# Side-chain edits to a nanobody against V-set and transmembrane domain-containing protein 1

The starting design is a nanobody (VHH) modeled against V-set and transmembrane domain-containing protein 1 from Caniformia, possibly a single domain of it. All structures and effects on binding are computed, and none has been tested by experiment.

Target sequence: MLTEFLSLLCLGLSLGFEDEKKNETLPKPSFSALSSLVVGYRGNVTLRCQSHFQNVTFMLGKLQDSRYRQEQRSTGHKAEFLLTHLEPKDAGMYFCAYKTMVSQEWSGESEYLQLKVRDVHDGHGAMEGKN

Starting nanobody: QVQLQESGGGLVQAGGSLRLSCTYSGQTGNIVRVGWFRQAPGKERETVATISRFLGTAQYADAVKGRFTISRDNAKDTVYLEMNSLKPEDTAVYYCASLGLLSASTSEINWGQGTQVTVSS

This is the structural model for those sequences.
């Protein structure tokens, strides 16, 4: 019948002792902007986080603001974070990570992306054609 | 600037345990990762364990997996290294270091002064 099931139990390929030696950190996601990381006053940017696994929870974090967090559950390999009405205070270094449904631990952090947002006073480059 | 201060080193018998602490201060907002490194006499400095500041994800050198545990307490700006089942080969000066990002392409590393760990047989 299911002698294979009993064989697995007997082998107890207690794969745990080999697993104890492997890297316990999930691979970091890839992280990119779908548009320029230099945006005008009250502009928008979409940041994309991609993982090796499907059905994960993605997070977006910000350096120097440990309470900043956005989360998105995804059935696929990616999440896209739309940041809108950006002001100079929203500038900074952003990163993402993911957590699988199986693990309670976050992956490694992505590469950091530096978002720059022009002041209304200095932001003429993005707004000059639209006055 | 970031300043790091280690403590908790000492002399211990093989099989024993120690806990190292590293407190960091100053301009800590750019720190993304903190870690423990060690240098034995006549050897190059090597990574022991690192932990990410925000998510607490840890990485370990193969030689210490299962014996050492890195953790952090962000409320105290402190990182710990719990060292168990110590071996004479673990004898070294242990350094705490922080990795900070100044920009997308520029980083800095700040080092503590080190704490001696000596494991006698």
């Amino acid at each position: 019948m299911l002698t294979e099931f009993l064989s697995l139990l007997c082998l107890g390929l207690s794969l745990g002792f080999e697993d104890e030696k492997k890297n316990e950190t999930l691979p970091k996601p890839s992280f990119s902007a779908l548009s320029s990381l230099v945006v005008g006053y009250r502009g928008n940017v979409t940041l994309r986080c991609q993982s090796h696994f499907q059905n994960v929870t993605f997070m977006l974090g910000k350096l120097q603001d440990s309470r900043y967090r956005q989360e998105q559950r995804s059935t696929g390999h990616k999440a896209e974070f739309l940041l809108t009405h950006l002001e100079p205070k929203d500038a900074g270094m952003y990163f993402c990570a993911y957590k699988t449904m199986v693990s309670q631990e976050w992956s490694g952090e992505s590469e950091y992306l530096q978002l720059k947002v022009r002041d209304v006073h200095d932001g003429h480059g993005a707004m000059e054609g639209k006055n | 600037q970031v300043q790091l201060q280690e403590s908790g080193g000492g002399l211990v018998q093989a099989g024993g345990s120690l806990r190292l602490s590293c407190t960091y201060s100053g301009q800590t907002g750019n720190i993304v990762r903190v870690g423990w490194f060690r240098q034995a006499p006549g050897k190059e400095r090597e990574t022991v364990a690192t932990i990410s500041r925000f998510l607490g994800t840890a990485q370990y050198a193969d030689a210490v997996k299962g014996r050492f545990t890195i953790s952090r307490d962000n409320a105290k700006d402190t990182v710990y290294l719990e060292m168990n089942s110590l071996k004479p080969e673990d004898t070294a000066v242990y350094y705490c270091a922080s990795l900070g990002l100044l920009s997308a392409s520029t980083s800095e590393i700040n080092w503590g002064q080190g704490t001696q760990v000596t494991v006698s047989s």

Residues are numbered sequentially along each chain, not by an antibody scheme. In the binder's CDR1, N30 hydrogen-bonds to target Q64 and V32 rests on target L63 and Y112. In CDR2, S52 hydrogen-bonds to target E109, while F54 and L55 cover a largely hydrophobic patch around target F95. In CDR3, L101 lies against target Y112, and the backbone of A104 hydrogen-bonds to target Q114. This design is the first running best.

## Trial 1: L to W at position 55

Changing L to W at position 55 in CDR2 makes predicted affinity fall. The leucine nestles among target M59, F95, W106 and E109, whereas the tryptophan variant has no reliable pose. The rigid indole may be too large for this space.

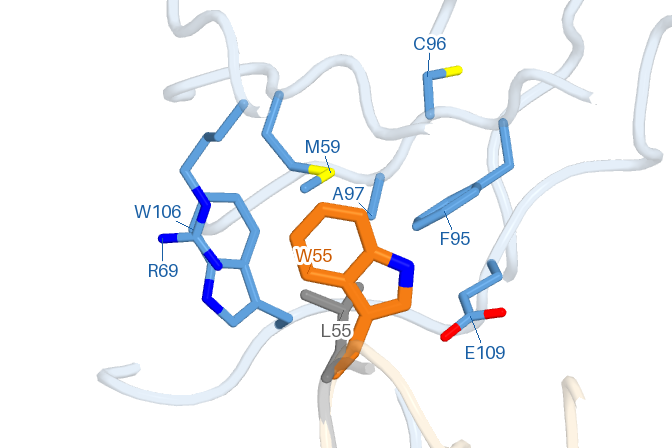
L to W at position 55 near target M59, F95 and W106, with the old side chain gray, the new one orange and target residues blue. These views use one predicted model apiece and draw its polar contacts as dashes; only those that persist from model to model count as bonds in the text.

## Trial 2: A to Y at position 104

With A to Y at position 104 in CDR3, computed binding goes down. Alanine's backbone hydrogen-bonds to target Q114, but the tyrosine variant cannot be placed with confidence. A large ring plausibly crowds this close approach.

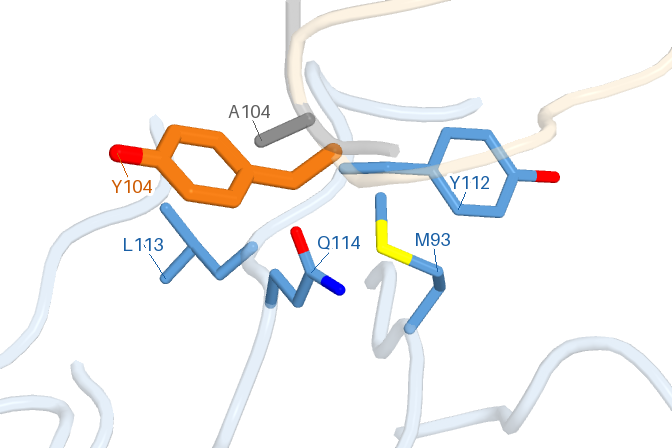
A to Y at position 104, beside target M93, Y112 and Q114.

## Trial 3: F to Y at position 54 and L to A at position 101

Predicted affinity falls when F to Y at position 54 is paired with L to A at position 101. Binder F54 lies against target L63, S66 and F95, and binder L101 against target Y112; the variant's pose is uncertain. Either adding a hydroxyl in CDR2 or removing hydrophobic surface in CDR3 could be responsible.

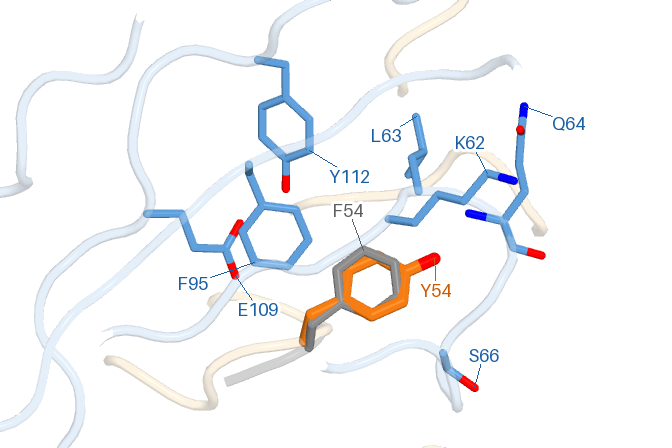
F to Y at position 54, near target L63, S66 and F95.

## Trial 4: S to E at position 103

The edit S to E at position 103 in CDR3 sends computed binding down. Serine only grazes target M93 and Q114, and glutamate yields no dependable pose. Neither neighbor offers a positive charge, so the carboxylate may lose water without gaining a partner.

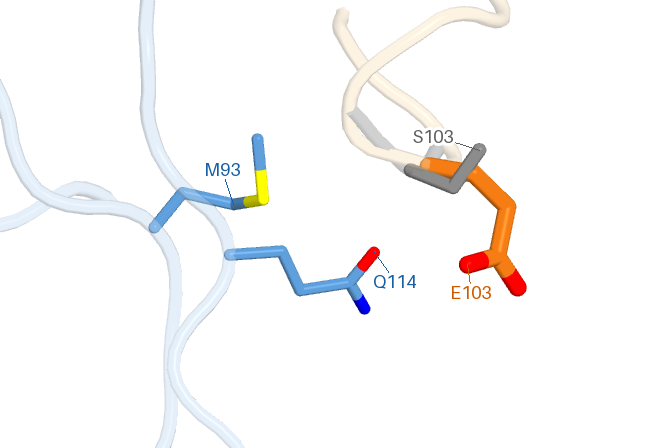
S to E at position 103, beside target M93 and Q114.

## Trial 5: L to A at position 101

On its own, L to A at position 101 also lowers predicted affinity. Alanine is probably too short to replace leucine against the ring of target Y112, and the pose is again uncertain. Since this edit suffices for a loss, trial 3 cannot establish that binder Y54 is harmful.

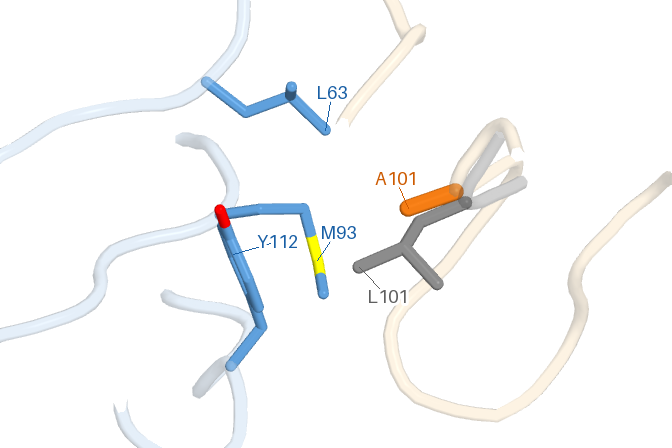
L to A at position 101, near target L63, M93 and Y112.

## Trial 6: G to R at position 100

Computed binding holds about level after G to R at position 100 in CDR3. Neither residue makes a lasting contact with the target, which may explain why so large a change is tolerated. The running best keeps glycine.

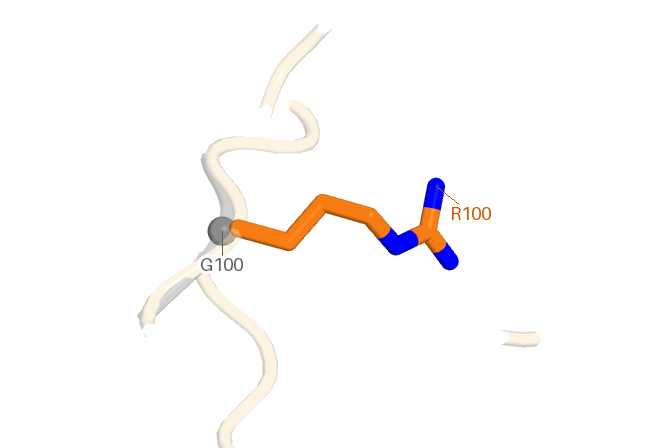
G to R at position 100, with no target residue near enough to draw.

## Trial 7: L to D at position 101

With L to D at position 101, predicted affinity falls sharply. Leucine's contact with target Y112 gives way to an unresolved pose. Like alanine, aspartate removes hydrophobic surface, but it also brings a charge toward target L63 and M93 and the acidic E111, a likely reason for the larger loss.

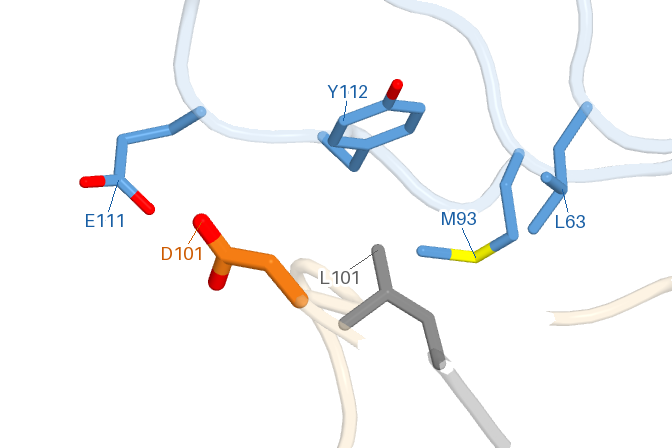
L to D at position 101, near target L63, M93, E111 and Y112.

## Trial 8: S to E at position 52

Computed binding goes down for S to E at position 52 in CDR2. Serine hydrogen-bonds to target E109, while the glutamate variant finds no convincing pose. Replacing a small hydrogen-bond donor with a second carboxylate probably turns attraction into repulsion.

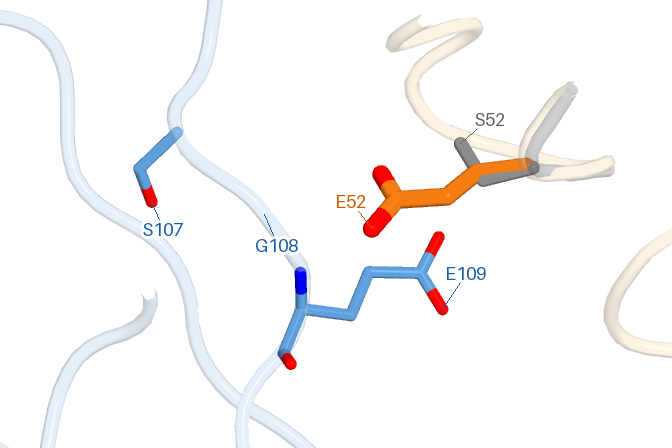
S to E at position 52, beside target S107, G108 and E109.

## Trial 9: G to A at position 29

The edit G to A at position 29 in CDR1 leaves predicted affinity essentially unchanged. The pose shifts, but both residues merely brush target L63 and Q64, so the added methyl appears to contribute little. The edit is not kept.

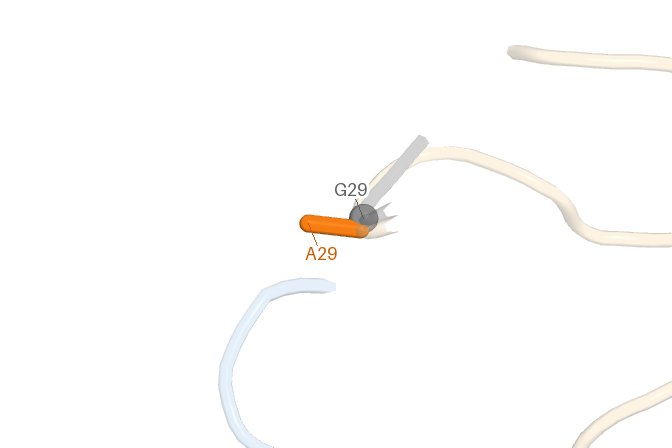
G to A at position 29, with no target residue within drawing range.

## Trial 10: T to Y at position 57

After T to Y at position 57 in CDR2, computed binding stays about the same. Threonine skims the target loop from W106 to G108, whereas tyrosine settles against S107 and G108, and the backbone of binder L55 gains a hydrogen bond to target E109. Why these contacts bring no benefit is unclear, and threonine stays.

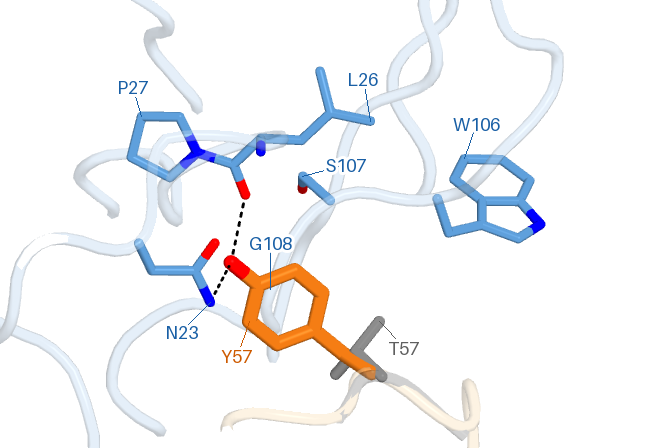
T to Y at position 57, beside target W106, S107 and G108.

## Trial 11: R to K at position 33 and S to T at position 103

Predicted affinity rises with R to K at position 33 and S to T at position 103 together. In CDR1, arginine has no persistent contact, but lysine lies against F17 in a target helix, where its methylene chain suits an aromatic face. Binder F37, in the framework, also gains contact with target G16. Threonine, like serine, only grazes target M93 and Q114. The contacts point toward lysine, but neither edit is tested alone, and both enter the running best.

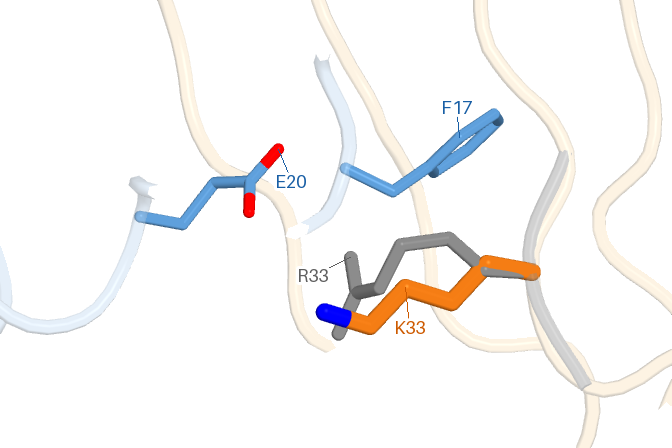
R to K at position 33, near target F17 and E20.

## Trial 12: A to P at position 104

Computed binding goes up with A to P at position 104. In the running best, alanine now only lightly touches target M93, Y112 and Q114, whereas proline fits snugly against all three. Its compact ring adds nonpolar surface without tyrosine's bulk and may also stiffen CDR3. Proline is carried forward.

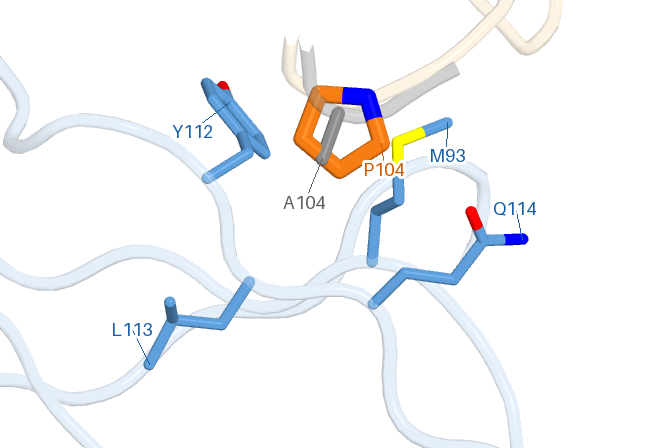
A to P at position 104, beside target M93, Y112 and Q114.

## Trial 13: V to Y at position 34 and P to L at position 104

Combining V to Y at position 34 with P to L at position 104 makes predicted affinity fall. In CDR1, tyrosine hardly reaches target F17, just as valine does, and in CDR3 leucine retains proline's partners, target M93, Y112 and Q114. The pose shifts, with binder T47 hydrogen-bonding to the backbone of target G16 and binder I109 meeting target L15. These contacts do not explain the loss, and neither edit can be singled out.

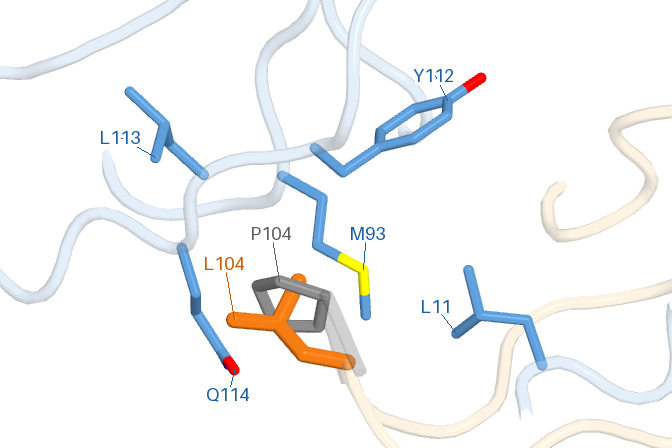
P to L at position 104, near target M93, Y112 and Q114.

## Trial 14: F to I at position 54

With F to I at position 54, predicted affinity rises. Phenylalanine contacts target L63 and F95 in the running best, and isoleucine reaches S66 as well. Binder R53 gains a hydrogen bond to the backbone of target L63, and binder L55 gains packing against target M59 and F95, though binder K33 loses a hydrogen bond to the backbone of target F17. The smaller, branched side chain may let CDR2 seat more closely. Isoleucine joins the running best.

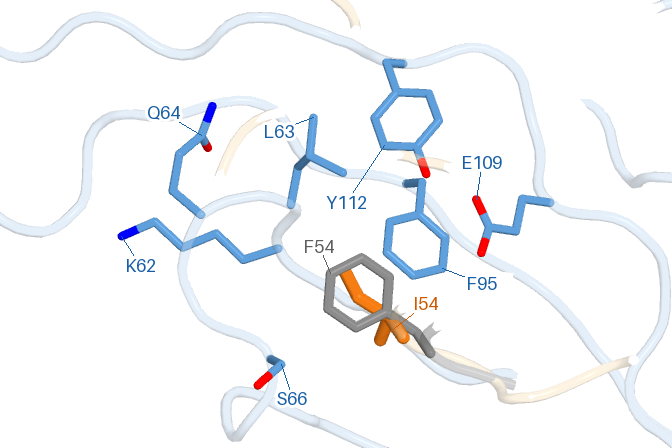
F to I at position 54, near target L63, S66 and F95.

## Trial 15: R to I at position 53

The edit R to I at position 53 in CDR2 brings computed binding down. Arginine hydrogen-bonds to the backbone of target L63, while isoleucine makes no stable contact. Binder N30 also loses its bond to target Q64, and binder I54 its packing on target L63. New hydrogen bonds from binder S52 to target E109, and from binder T57 to the backbone of target W106 and S107, do not compensate. Arginine therefore seems to anchor this side of the interface.

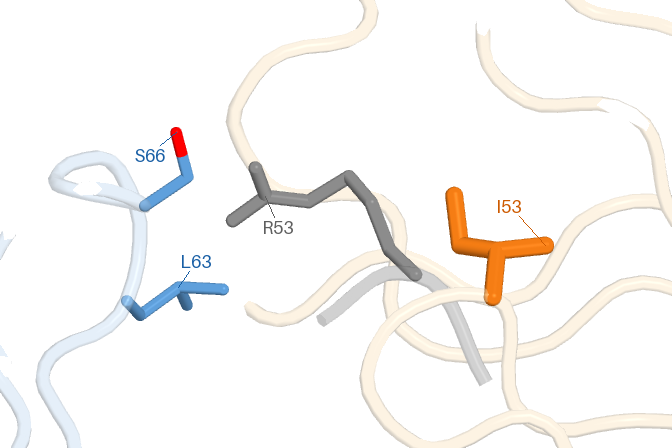
R to I at position 53, beside target L63 and S66.

## Trial 16: E to R at position 108

Predicted affinity scarcely moves with E to R at position 108 in CDR3. Neither side chain engages the target consistently, and the loss of a salt bridge between binder K33 and target E20 carries no evident net cost. Glutamate is retained.

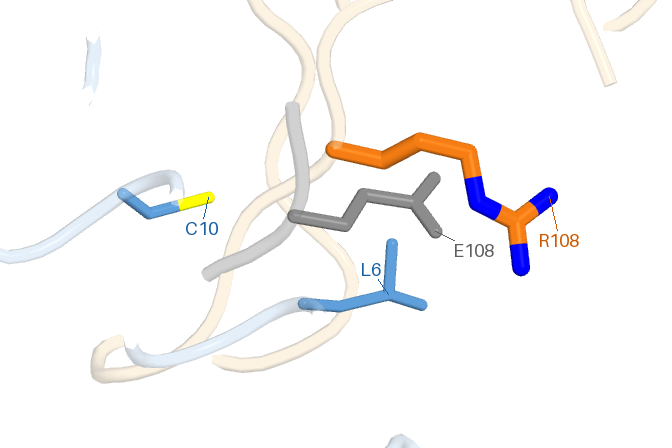
E to R at position 108, with target L6 and C10.

## Trial 17: L to G at position 55

Computed binding goes down steeply for L to G at position 55. Leucine's packing against target M59, F95, W106 and E109 is replaced by a backbone hydrogen bond to E109, and binder K33 regains its bond to the backbone of target F17. Such polar contacts apparently cannot offset an emptied hydrophobic patch. Together with the tryptophan result, this suggests a need for intermediate size.

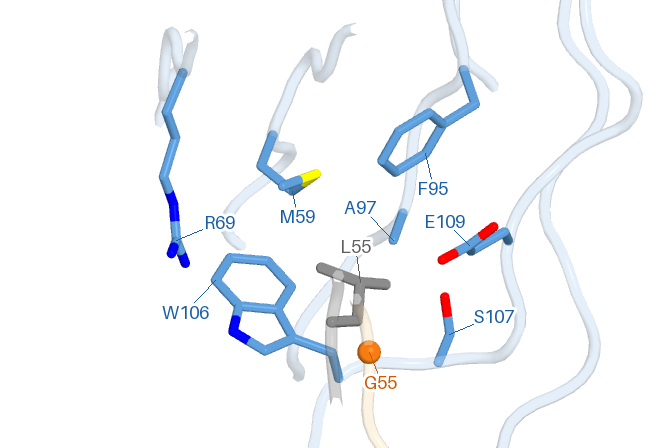
L to G at position 55, near target M59, F95, W106 and E109.

## Trial 18: Q to W at position 59

After Q to W at position 59 in CDR2, predicted affinity is about unchanged. Glutamine brushes target N23, whereas tryptophan leans on target D19. Meanwhile, binder L55 loses contact with target E109, and binder I109 with target S14. The gain and losses may cancel, and the edit is not adopted.

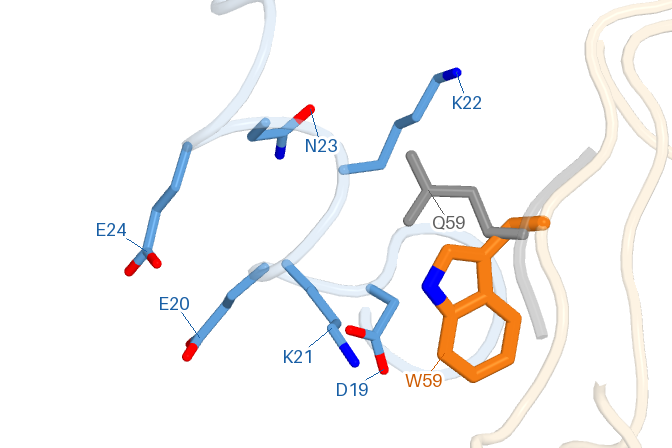
Q to W at position 59, near target D19, E20 and N23.

## The final design

The overall best is the design from trial 14, which carries R to K at position 33, F to I at position 54, S to T at position 103 and A to P at position 104. Its predicted affinity is far above that of the start, and its interface is modeled with confidence.

Final sequence: QVQLQESGGGLVQAGGSLRLSCTYSGQTGNIVKVGWFRQAPGKERETVATISRILGTAQYADAVKGRFTISRDNAKDTVYLEMNSLKPEDTAVYYCASLGLLTPSTSEINWGQGTQVTVSS

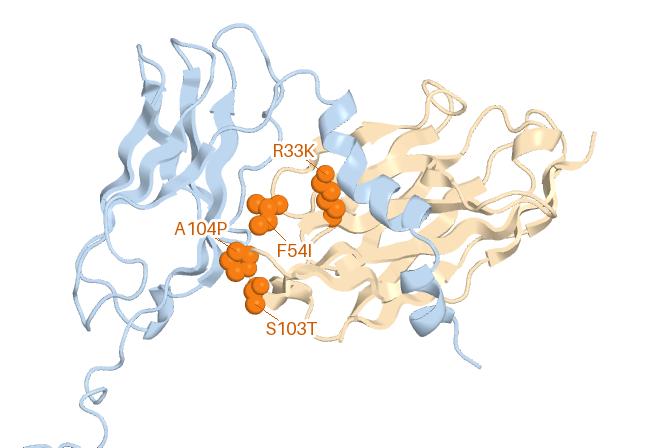
The final complex, with the target pale blue, the binder pale orange and side chains that differ from the start as orange spheres.

## What this target wants from a binder

The predictions favor compact nonpolar side chains on the target's hydrophobic surfaces. Binder I54 and L55 cover the patch around target F95, while V32, L101 and P104 surround target Y112. A further cluster gathers on target F17, formed by binder K33, F37, T50, A97, L99 and I109, with binder W111 on target L13. Apart from position 33, that cluster is untested by edits.

Among polar contacts, the models favor R53 as a donor to the backbone of target L63, alongside binder N30 bonded to target Q64. Binder K33 pairs with target E20, although that salt bridge appears dispensable.

The predictions argue against tryptophan or glycine at binder position 55, alanine or especially aspartate at 101, tyrosine at 104, isoleucine at 53, and glutamate at 52 or 103. The edits tried at 29, 57, 59, 100 and 108 make little computed difference. Overall, the models favor side chains that match the size and polarity of their site over added bulk.